Tuning an antibody against a penicillinase repressor

The starting design is an antibody Fv modelled against the penicillinase repressor from Faecalibaculum.

Target sequence: MKKFTKKESQVMDILWCEGKPLTAREISDRISEMSVYSVQQVLSRLLEGNIIQVAGITHNRNAIARQYEPSMQEADYLASIANSRETCRLFAQNFVDAGASLEELNELEARIRTRIRELKDQSS

Starting design: VH: QITLKESGPTLVKPTQTLTLTCTFSGFSKSEYGSGDSWIRQPPGKALEWLASILSSGPKYYNPSLKSRLTVTKDTSKNQVVLTMTNMDPVDTATYYCARQLNDRLEYWGQGTLVTVSS VL: DIQMTQSPSSLSTSVGDRVTITCRASQDIIDNLAWYQQKPGKAPKLLIYDADSLQSGVASRFSGSGSGTDFTFTISSLQPEDVATYFCQQAYDPPLTFGQGTKLEIK

Structure prediction before any mutation:
């Protein structure tokens, strides 16, 4: 998938961090660089892409406001844009070298061994 | 590639209602999000925004014209419709539809000249 | 309403020259400004959005800068095909408003 624009990233960061559905105004209140109008346009694009969904509606004095939530988790997004073999290899190296626990390294080793065996069987 | 085409009458009498239709084609599934706007340009003058309708539902109208304007969309036909009541000779202009991407007007139709005269 | 004031209203210069057009908003619009090119009898074409971002497929000689209320559009080296009228437009808050335009001609 394509990387988010700056404004799309700002909106998605709010929605992923907040953990509850928000209206366009609530999102705009959290982003000083964006008017409600700007947020509404970004939300419209994200809805068309199925990146967010309408989670509900709320009522105020004279209006109905939609509440939005992510349809996509941040981890899924990051995985979808890491599409080069070189980028994926570097992420794996960094995880192994700096981020992974012993338990995670053992799981990763087991997966690697299984995959190597599968590839050797295919070449025989 | 997205293309837009305005259609409707080119000559309207004063007090009549103008209805313009914008038809979209060439959508890509990899493209997401759109709002659609109507903009007009009187001969030799600046562009004037009339209305916008976003795919998420919100509608916005130029406040000076709000009582005369209605914008709707029909997603099954890939159309956005502008209705403008009580036309006057000062409303003579080229009317454009445009596709919004991230608060910018990225794709424009060719425009249609609407003349209002008795 | 946010008023957009362009300067100059017209400009005549030579091929290869640097062209500068300014746009001032009546209130802070942060970076919510777009620049359009319009040739006679044609619809506007988007060149720059978010004040300084180049639209896909637009030549790199076009650029934009500024934030807040003062914005600048630049053609680094004017080409014959750049003869047109140029408009700024704010996208911060409705009603969306355009500058009155700058007509660019070649001497």
């Amino acid at each position: 998938m394509k990387k988010f624009t700056k404004k799309e990233s700002q909106v998605m960061d709010i929605l992923w961090c907040e953990g509850k559905p928000l209206t366009a105004r609530e999102i705009s209140d959290r982003i000083s660089e964006m008017s409600v109008y700007s947020v509404q346009q970004v939300l419209s694009r994200l809805l068309e892409g199925n990146i967010i969904q309408v989670a509900g509606i709320t009522h105020n004095r004279n209006a109905i406001a939609r509440q939005y939530e992510p349809s996509m988790q941040e981890a899924d997004y990051l995985a979808s844009i890491a599409n080069s073999r070189e980028t994926c290899r570097l992420f794996a190296q960094n995880f192994v070298d700096a981020g992974a626990s012993l338990e995670e390294l053992n799981e990763l080793e087991a997966r690697i061994r299984t995959r190597i065996r599968e590839l050797k069987d295919q070449s025989s | 590639q997205i293309t837009l085409k305005e259609s409707g009458p080119t000559l309207v009498k004063p007090t009549q209602t103008l209805t313009l239709t914008c038809t979209f084609s060439g959508f890509s599934k990899s493209e997401y999000g759109s709002g659609d706007s109507w903009i007009r340009q009187p001969p030799g003058k600046a562009l004037e925004w009339l209305a916008s309708i976003l795919s998420s539902g919100p509608k916005y109208y130029n406040p000076s014209l709000k009582s005369r304007l209605t914008v709707t969309k029909d997603t099954s036909k890939n159309q956005v419709v502008l209705t403008m009541t009580n036309m006057d000779p000062v409303d003579t202009a080229t009317y454009y539809c445009a596709r919004q991407l991230n608060d910018r007007l990225e794709y424009w139709g060719q425009g249609t000249l609407v003349t209002v005269s008795s | 309403d946010i008023q957009m004031t362009q300067s100059p209203s017209s400009l005549s210069t030579s091929v290869g020259d640097r062209v500068t057009i300014t746009c001032r908003a009546s209130q802070d619009i942060i970076d919510n400004l777009a620049w359009y090119q319009q040739k006679p009898g044609k619809a506007p074409k988007l060149l720059i959005y978010d004040a300084d971002s180049l639209q896909s497929g637009v030549a790199s000689r076009f650029s934009g800068s500024g934030s807040g209320t003062d914005f600048t559009f630049t053609i680094s080296s004017l080409q014959p095909e750049d003869v047109a009228t140029y408009f700024c437009q704010q996208a911060y808050d409705p009603p969306l408003t355009f500058g009155q335009g700058t007509k660019l001609e070649i001497k």

Antibody residues are marked HC (heavy chain) or LC (light chain), and unmarked ones belong to the target. Numbering runs sequentially along each chain. All structures and binding effects here come from computation rather than experiment.

The antibody sits mainly on the target helix spanning Tyr37 to Gly49. HC Tyr60, LC Pro94 and LC Leu96 gather around Tyr37, while the heavy-chain CDR loops cover Gln41, Ser44, Arg45 and Glu48. On another helix, Lys7 forms salt bridges with HC Asp103 and LC Asp50. Each round mutates the working design, the best variant so far.

1. Q: HC Tyr32 rests against Arg45, Glu48 and Gly49, HC Gly33 grazes Arg45 and Glu48, and HC Asn102 hydrogen-bonds to Thr5 and touches Val42. Is mutating HC tyrosine 32 to aspartate, HC glycine 33 to valine and HC asparagine 102 to aspartate likely to strengthen binding?

A: No, it is predicted to be neutral, so the working design stays. Both aspartates form salt bridges with Arg45, and HC Asp32 also pairs with Lys2. However, HC Ser34 and HC Ser55 lose their hydrogen bonds to Ser44, which may cancel the gain.

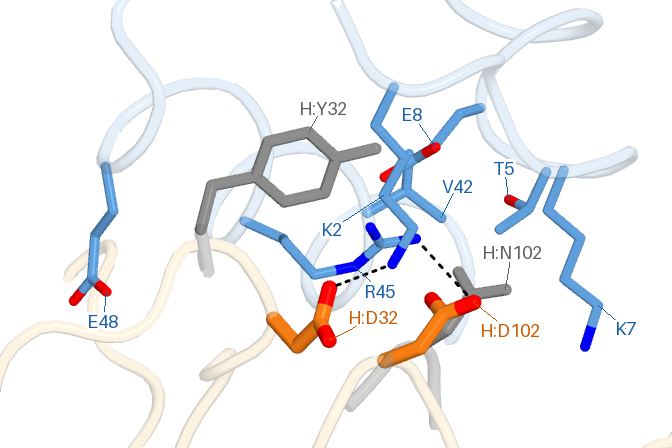
HC tyrosine 32 and HC asparagine 102 to aspartate near Lys2, Thr5 and Arg45, with old side chains gray, new ones orange and target residues blue. Throughout, dashed lines are the polar contacts of just the one model drawn; a bond that most other predictions lack is treated as absent in the text.

2. Q: HC Leu54 lies against Gln40, Gln41 and Ser44, and LC Asp50 pairs with Lys7. What is the verdict on HC leucine 54 to glutamine with LC aspartate 50 to tryptophan: tighter, looser or the same binding?

A: Much looser, by prediction, and both are dropped. No reliable pose emerges. Losing a charge partner for Lys7 or making a nonpolar contact polar could each be responsible.

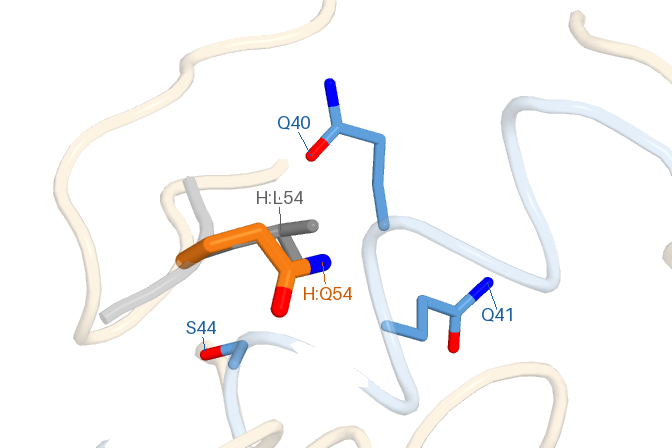
HC leucine 54 to glutamine, overlaid on the earlier pose beside Gln40, Gln41 and Ser44.

3. Q: HC Gly33 brushes Arg45 and Glu48, while LC Leu96 meets Tyr37. Is HC glycine 33 to proline with LC leucine 96 to tyrosine likely to harm binding?

A: Yes, it is predicted to be harmful, and neither is kept. The pose is uncertain, but proline may constrain CDR-H1 awkwardly, or the larger tyrosine may crowd Tyr37.

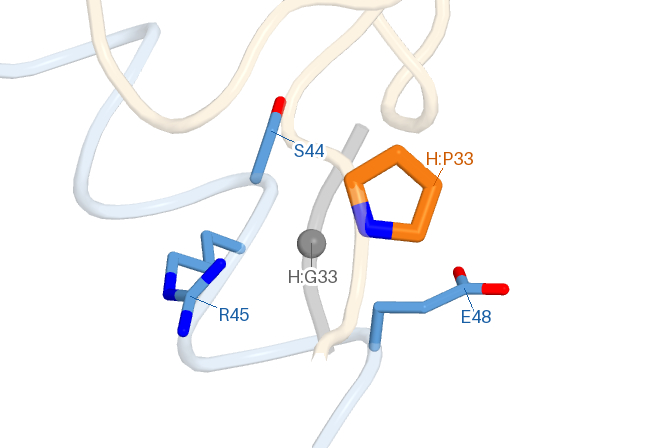
HC glycine 33 to proline beside Ser44, Arg45 and Glu48.

4. Q: In CDR-H2, HC Ser55 touches Glu48 and hydrogen-bonds to Ser44 through both backbone and side chain. Does HC serine 55 to leucine hurt or help?

A: Neither, as computed, so the serine stays. Leucine gives up the hydroxyl bond but keeps the other contacts, while HC Gln100 gains a hydrogen bond to Tyr37 and packing against Gln41. These changes may roughly balance.

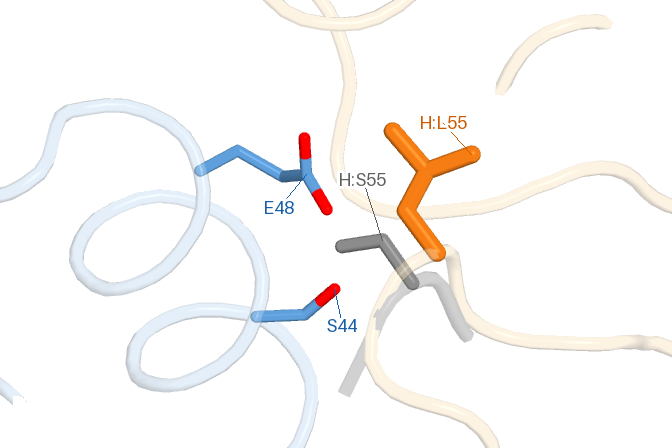
HC serine 55 to leucine with Ser44 and Glu48.

5. Q: In CDR-H3, HC Asn102 bonds to Thr5 and leans on Val42. Should HC asparagine 102 to glycine go into affinity maturation?

A: No; it seems to undermine predicted binding. The variant cannot be placed with confidence, but glycine removes the side chain and probably makes the loop floppier.

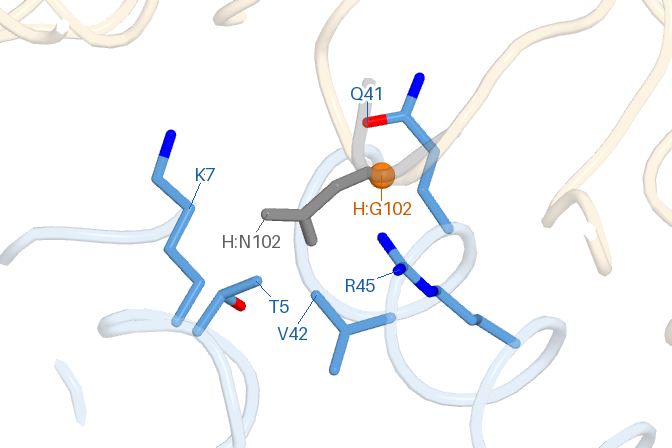
HC asparagine 102 to glycine near Thr5, Val42 and Arg45.

6. Q: In CDR-L3, LC Pro94 sits against Tyr37. Is LC proline 94 to tyrosine likely to strengthen binding?

A: No, it is expected to weaken it greatly, and the proline stays. There is no dependable pose to inspect. Proline's compact ring plausibly both shapes the loop and fits Tyr37 in a way tyrosine cannot.

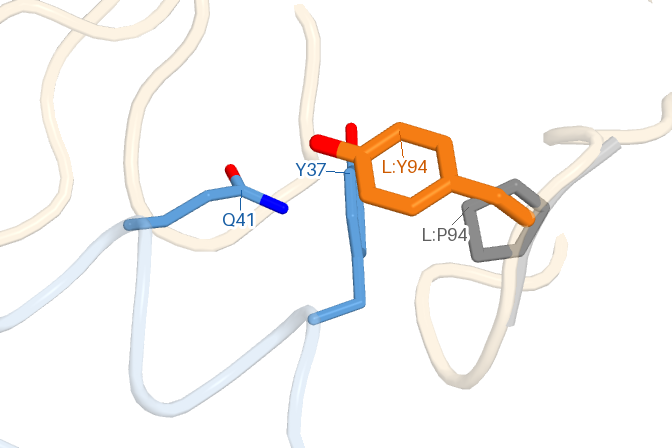
LC proline 94 to tyrosine, overlaid on the earlier pose beside Tyr37 and Gln41.

7. Q: HC Asp103 pairs with Lys7 and bonds to Ser38, HC Arg104 has no lasting target contact, and LC Tyr92 holds Ser35 through packing and a backbone hydrogen bond. Is binding tighter, looser or the same with HC aspartate 103 to leucine, HC arginine 104 to tyrosine and LC tyrosine 92 to leucine?

A: Far looser in the prediction, so the set is discarded. The pose is unresolved. Removing the acid beside Lys7 is a plausible cause, though this round cannot separate the mutations.

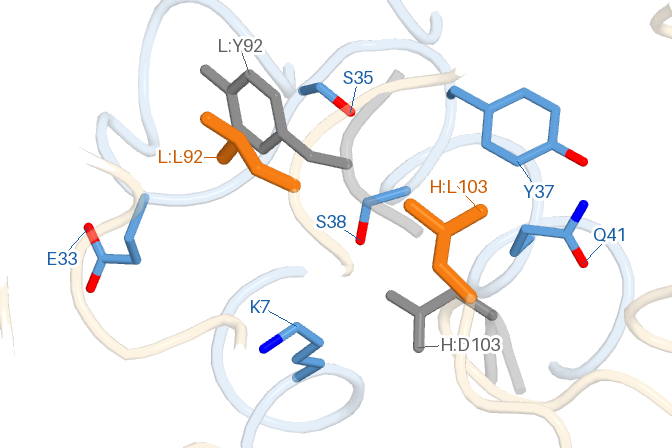
HC aspartate 103 and LC tyrosine 92 to leucine near Lys7, Ser35 and Ser38.

8. Q: HC Gly33 only skims Arg45 and Glu48, as LC Asp93 does Tyr37. Is HC glycine 33 to valine with LC aspartate 93 to glutamate likely to be harmful?

A: No, it is predicted to be beneficial, and both enter the working design. Both new residues still touch the target only lightly, and HC Leu101 loses its packing against Arg45, so the contacts do not explain the gain. Valine might steady the loop, but it was also part of the neutral set in round 1.

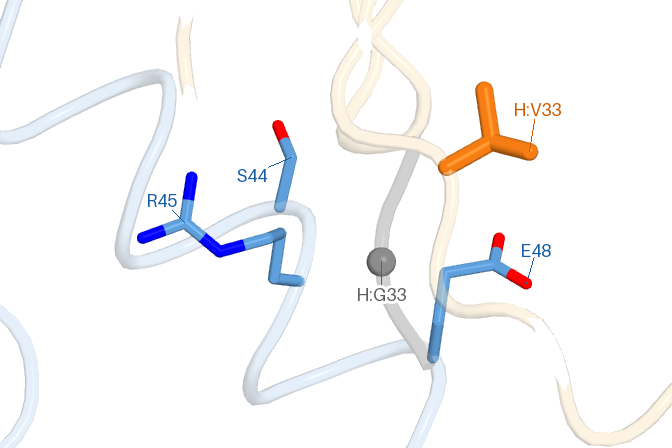
HC glycine 33 to valine beside Ser44, Arg45 and Glu48.

9. Q: HC Ser34 now rests on Gln41 and Arg45, HC Leu54 on Gln40, and HC Tyr60 on Tyr37. Does combining HC serine 34 to glycine, HC leucine 54 to phenylalanine and HC tyrosine 60 to phenylalanine hurt or help?

A: It hurts predicted binding badly, and none is kept. With no trustworthy pose, the cause is open: the lost hydroxyls may matter, or a ring at HC 54 may crowd the helix.

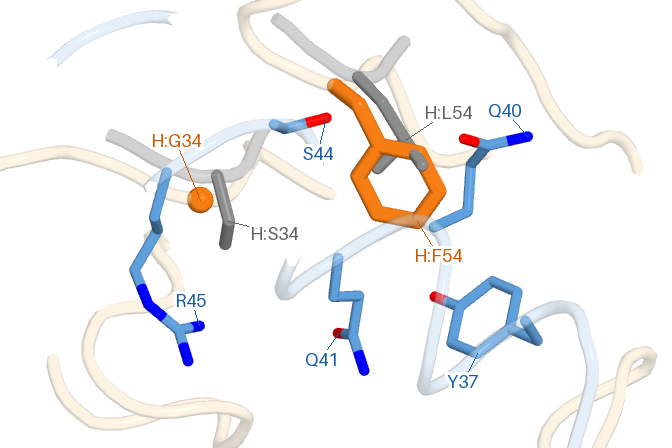
HC leucine 54 to phenylalanine and HC serine 34 to glycine near Gln40, Gln41 and Arg45.

10. Q: HC Arg104 makes no consistent contact with the target. Should HC arginine 104 to tyrosine, on its own, go into affinity maturation?

A: Yes; it seems to boost computed binding and joins the working design. The tyrosine just grazes Lys7, while HC Val33 gains a backbone hydrogen bond to Glu48 and HC Ser34 bonds to Arg45. Removing a positive charge near this basic patch may ease repulsion. Round 7 therefore probably suffered from its other mutations.

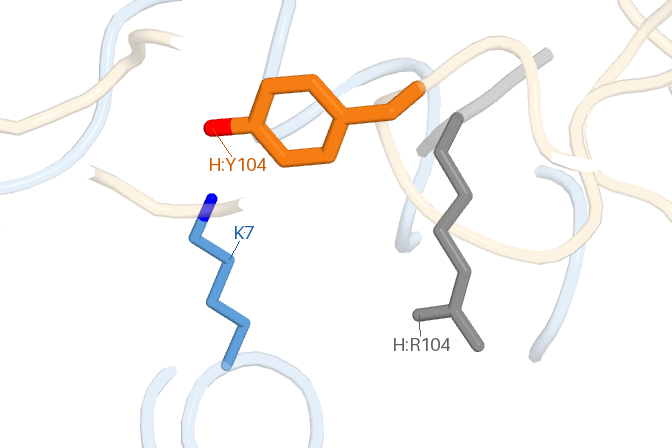
HC arginine 104 to tyrosine beside Lys7.

11. Q: HC Gln100 hydrogen-bonds to Gln41, LC Ile30 lies against Glu33, and LC Ala91 brushes Tyr37. Are HC glutamine 100 to alanine, LC isoleucine 30 to alanine and LC alanine 91 to glycine likely to strengthen binding?

A: Yes, likely, according to the prediction, and all three are carried forward. HC Ala100 loses the hydrogen bond, LC Ala30 still meets Glu33, and LC Gly91 lightly touches Tyr37, Ser38 and Gln41. Smaller residues may let the helix settle more comfortably, though no single mutation can take the credit.

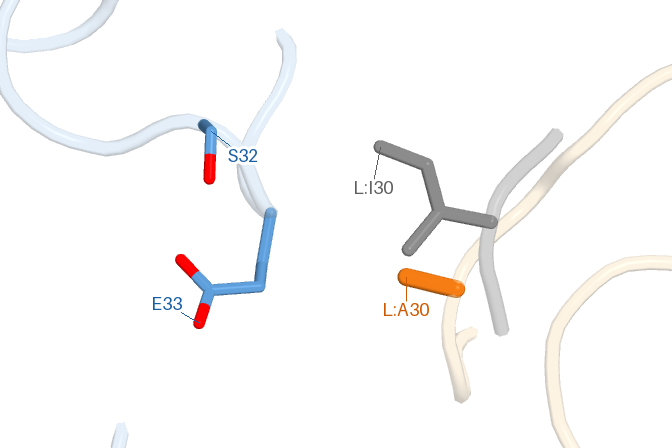
LC isoleucine 30 to alanine with Ser32 and Glu33.

12. Q: HC Ser34 nestles against Gln41, hydrogen-bonding to its backbone and to Arg45. What is the verdict on HC serine 34 to tyrosine: tighter, looser or the same?

A: Much looser, as modelled, so the serine stays. Tyrosine still contacts Gln41 but makes neither bond, and HC Ser55 loses its bond to the Ser44 backbone. The site seems to suit a small polar side chain.

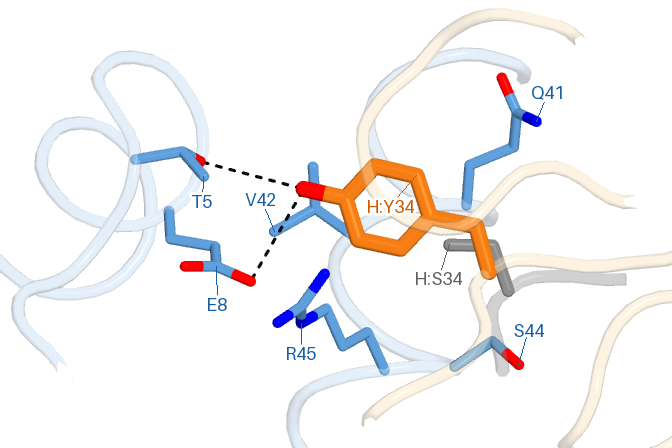
HC serine 34 to tyrosine near Gln41, Ser44 and Arg45.

13. Q: HC Ser34 bonds to Gln41 and Arg45, HC Asp103 now pairs with Arg45, and LC Leu96 touches Tyr37. Are HC serine 34 to tyrosine, HC aspartate 103 to glutamate and LC leucine 96 to isoleucine likely to be harmful together?

A: Yes, the predicted harm is large, and the set is dropped. HC Tyr34 bonds to Glu8, HC Glu103 pairs with Lys7, and LC Ile96 still meets Tyr37. Elsewhere, hydrogen bonds to Arg45 appear, while those to Glu48 and Arg66 vanish. Given round 12, the tyrosine is the main suspect, and the new contacts apparently do not compensate.

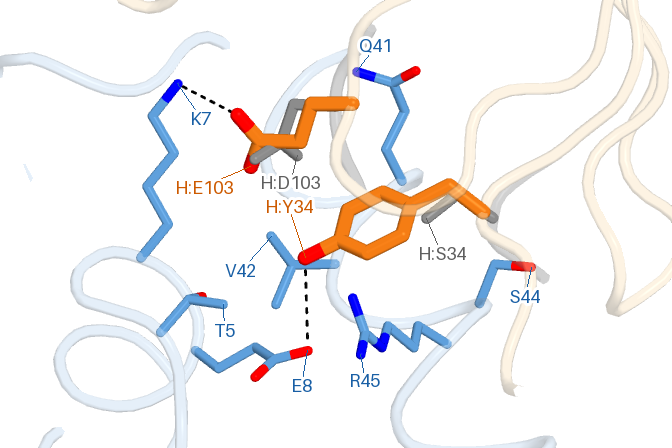
HC serine 34 to tyrosine and HC aspartate 103 to glutamate near Lys7, Glu8, Gln41 and Arg45.

14. Q: HC Ser56 hydrogen-bonds to Ser44 and Arg66, and LC Tyr92 holds Ser35. Should HC serine 56 to alanine and LC tyrosine 92 to leucine go into affinity maturation?

A: Optional; predicted binding seems unaffected, and the working design stays. HC Ala56 bonds to Ser44 and Arg66, and LC Leu92 to Ser35 and Ser38, all through their backbones, which may explain the tolerance. LC Asp31 gains a salt bridge with Lys6, while HC Ser55 loses its bond to Ser44.

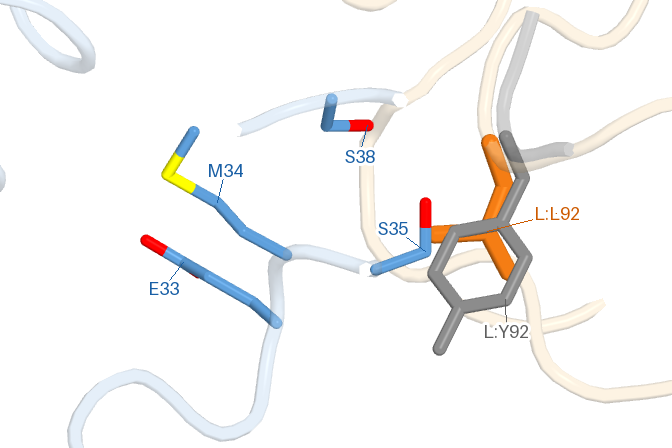
LC tyrosine 92 to leucine near Glu33, Ser35 and Ser38.

The best design overall is the one from round 11, predicted to bind far better than the start and with a confidently modelled interface. It carries HC Val33, HC Ala100, HC Tyr104, LC Ala30, LC Gly91 and LC Glu93.

Final design: VH: QITLKESGPTLVKPTQTLTLTCTFSGFSKSEYVSGDSWIRQPPGKALEWLASILSSGPKYYNPSLKSRLTVTKDTSKNQVVLTMTNMDPVDTATYYCARALNDYLEYWGQGTLVTVSS VL: DIQMTQSPSSLSTSVGDRVTITCRASQDIADNLAWYQQKPGKAPKLLIYDADSLQSGVASRFSGSGSGTDFTFTISSLQPEDVATYFCQQGYEPPLTFGQGTKLEIK

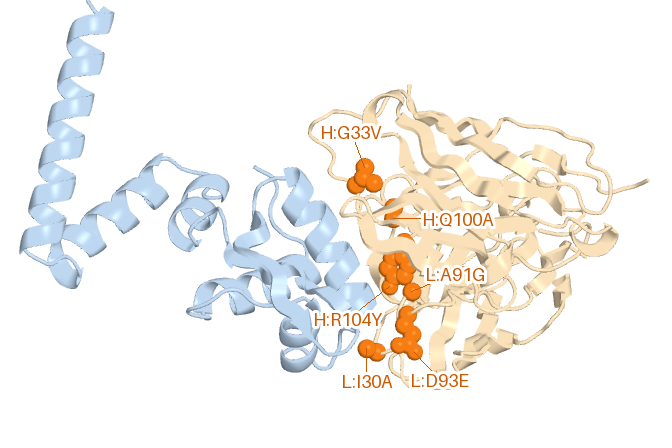
The final complex, with the target pale blue, the antibody pale orange and side chains that differ from the start as orange spheres.

What does this target want from a binder? The predictions favor close packing around Tyr37 by LC Pro94, LC Leu96 and HC Tyr60, with HC Leu54 against Gln40 and Gln41. They favor a small hydrogen-bonding serine at HC 34, asparagine over glycine at HC 102, and tyrosine over positively charged arginine at HC 104. Acids at LC 50 and HC 103 complement Lys7 and Arg45, although these, like LC 96, HC 54 and HC 60, are only tested in combinations.

Small residues at HC 100, LC 30 and LC 91 are favored as a group, as is HC Val33 with LC Glu93. HC 55, HC 56 and LC 92 appear more forgiving, probably because their backbones can do the bonding. The predictions argue against bulky rings at HC 34 or LC 94 and, less directly, against replacing the acids that face the basic patch with hydrophobic side chains.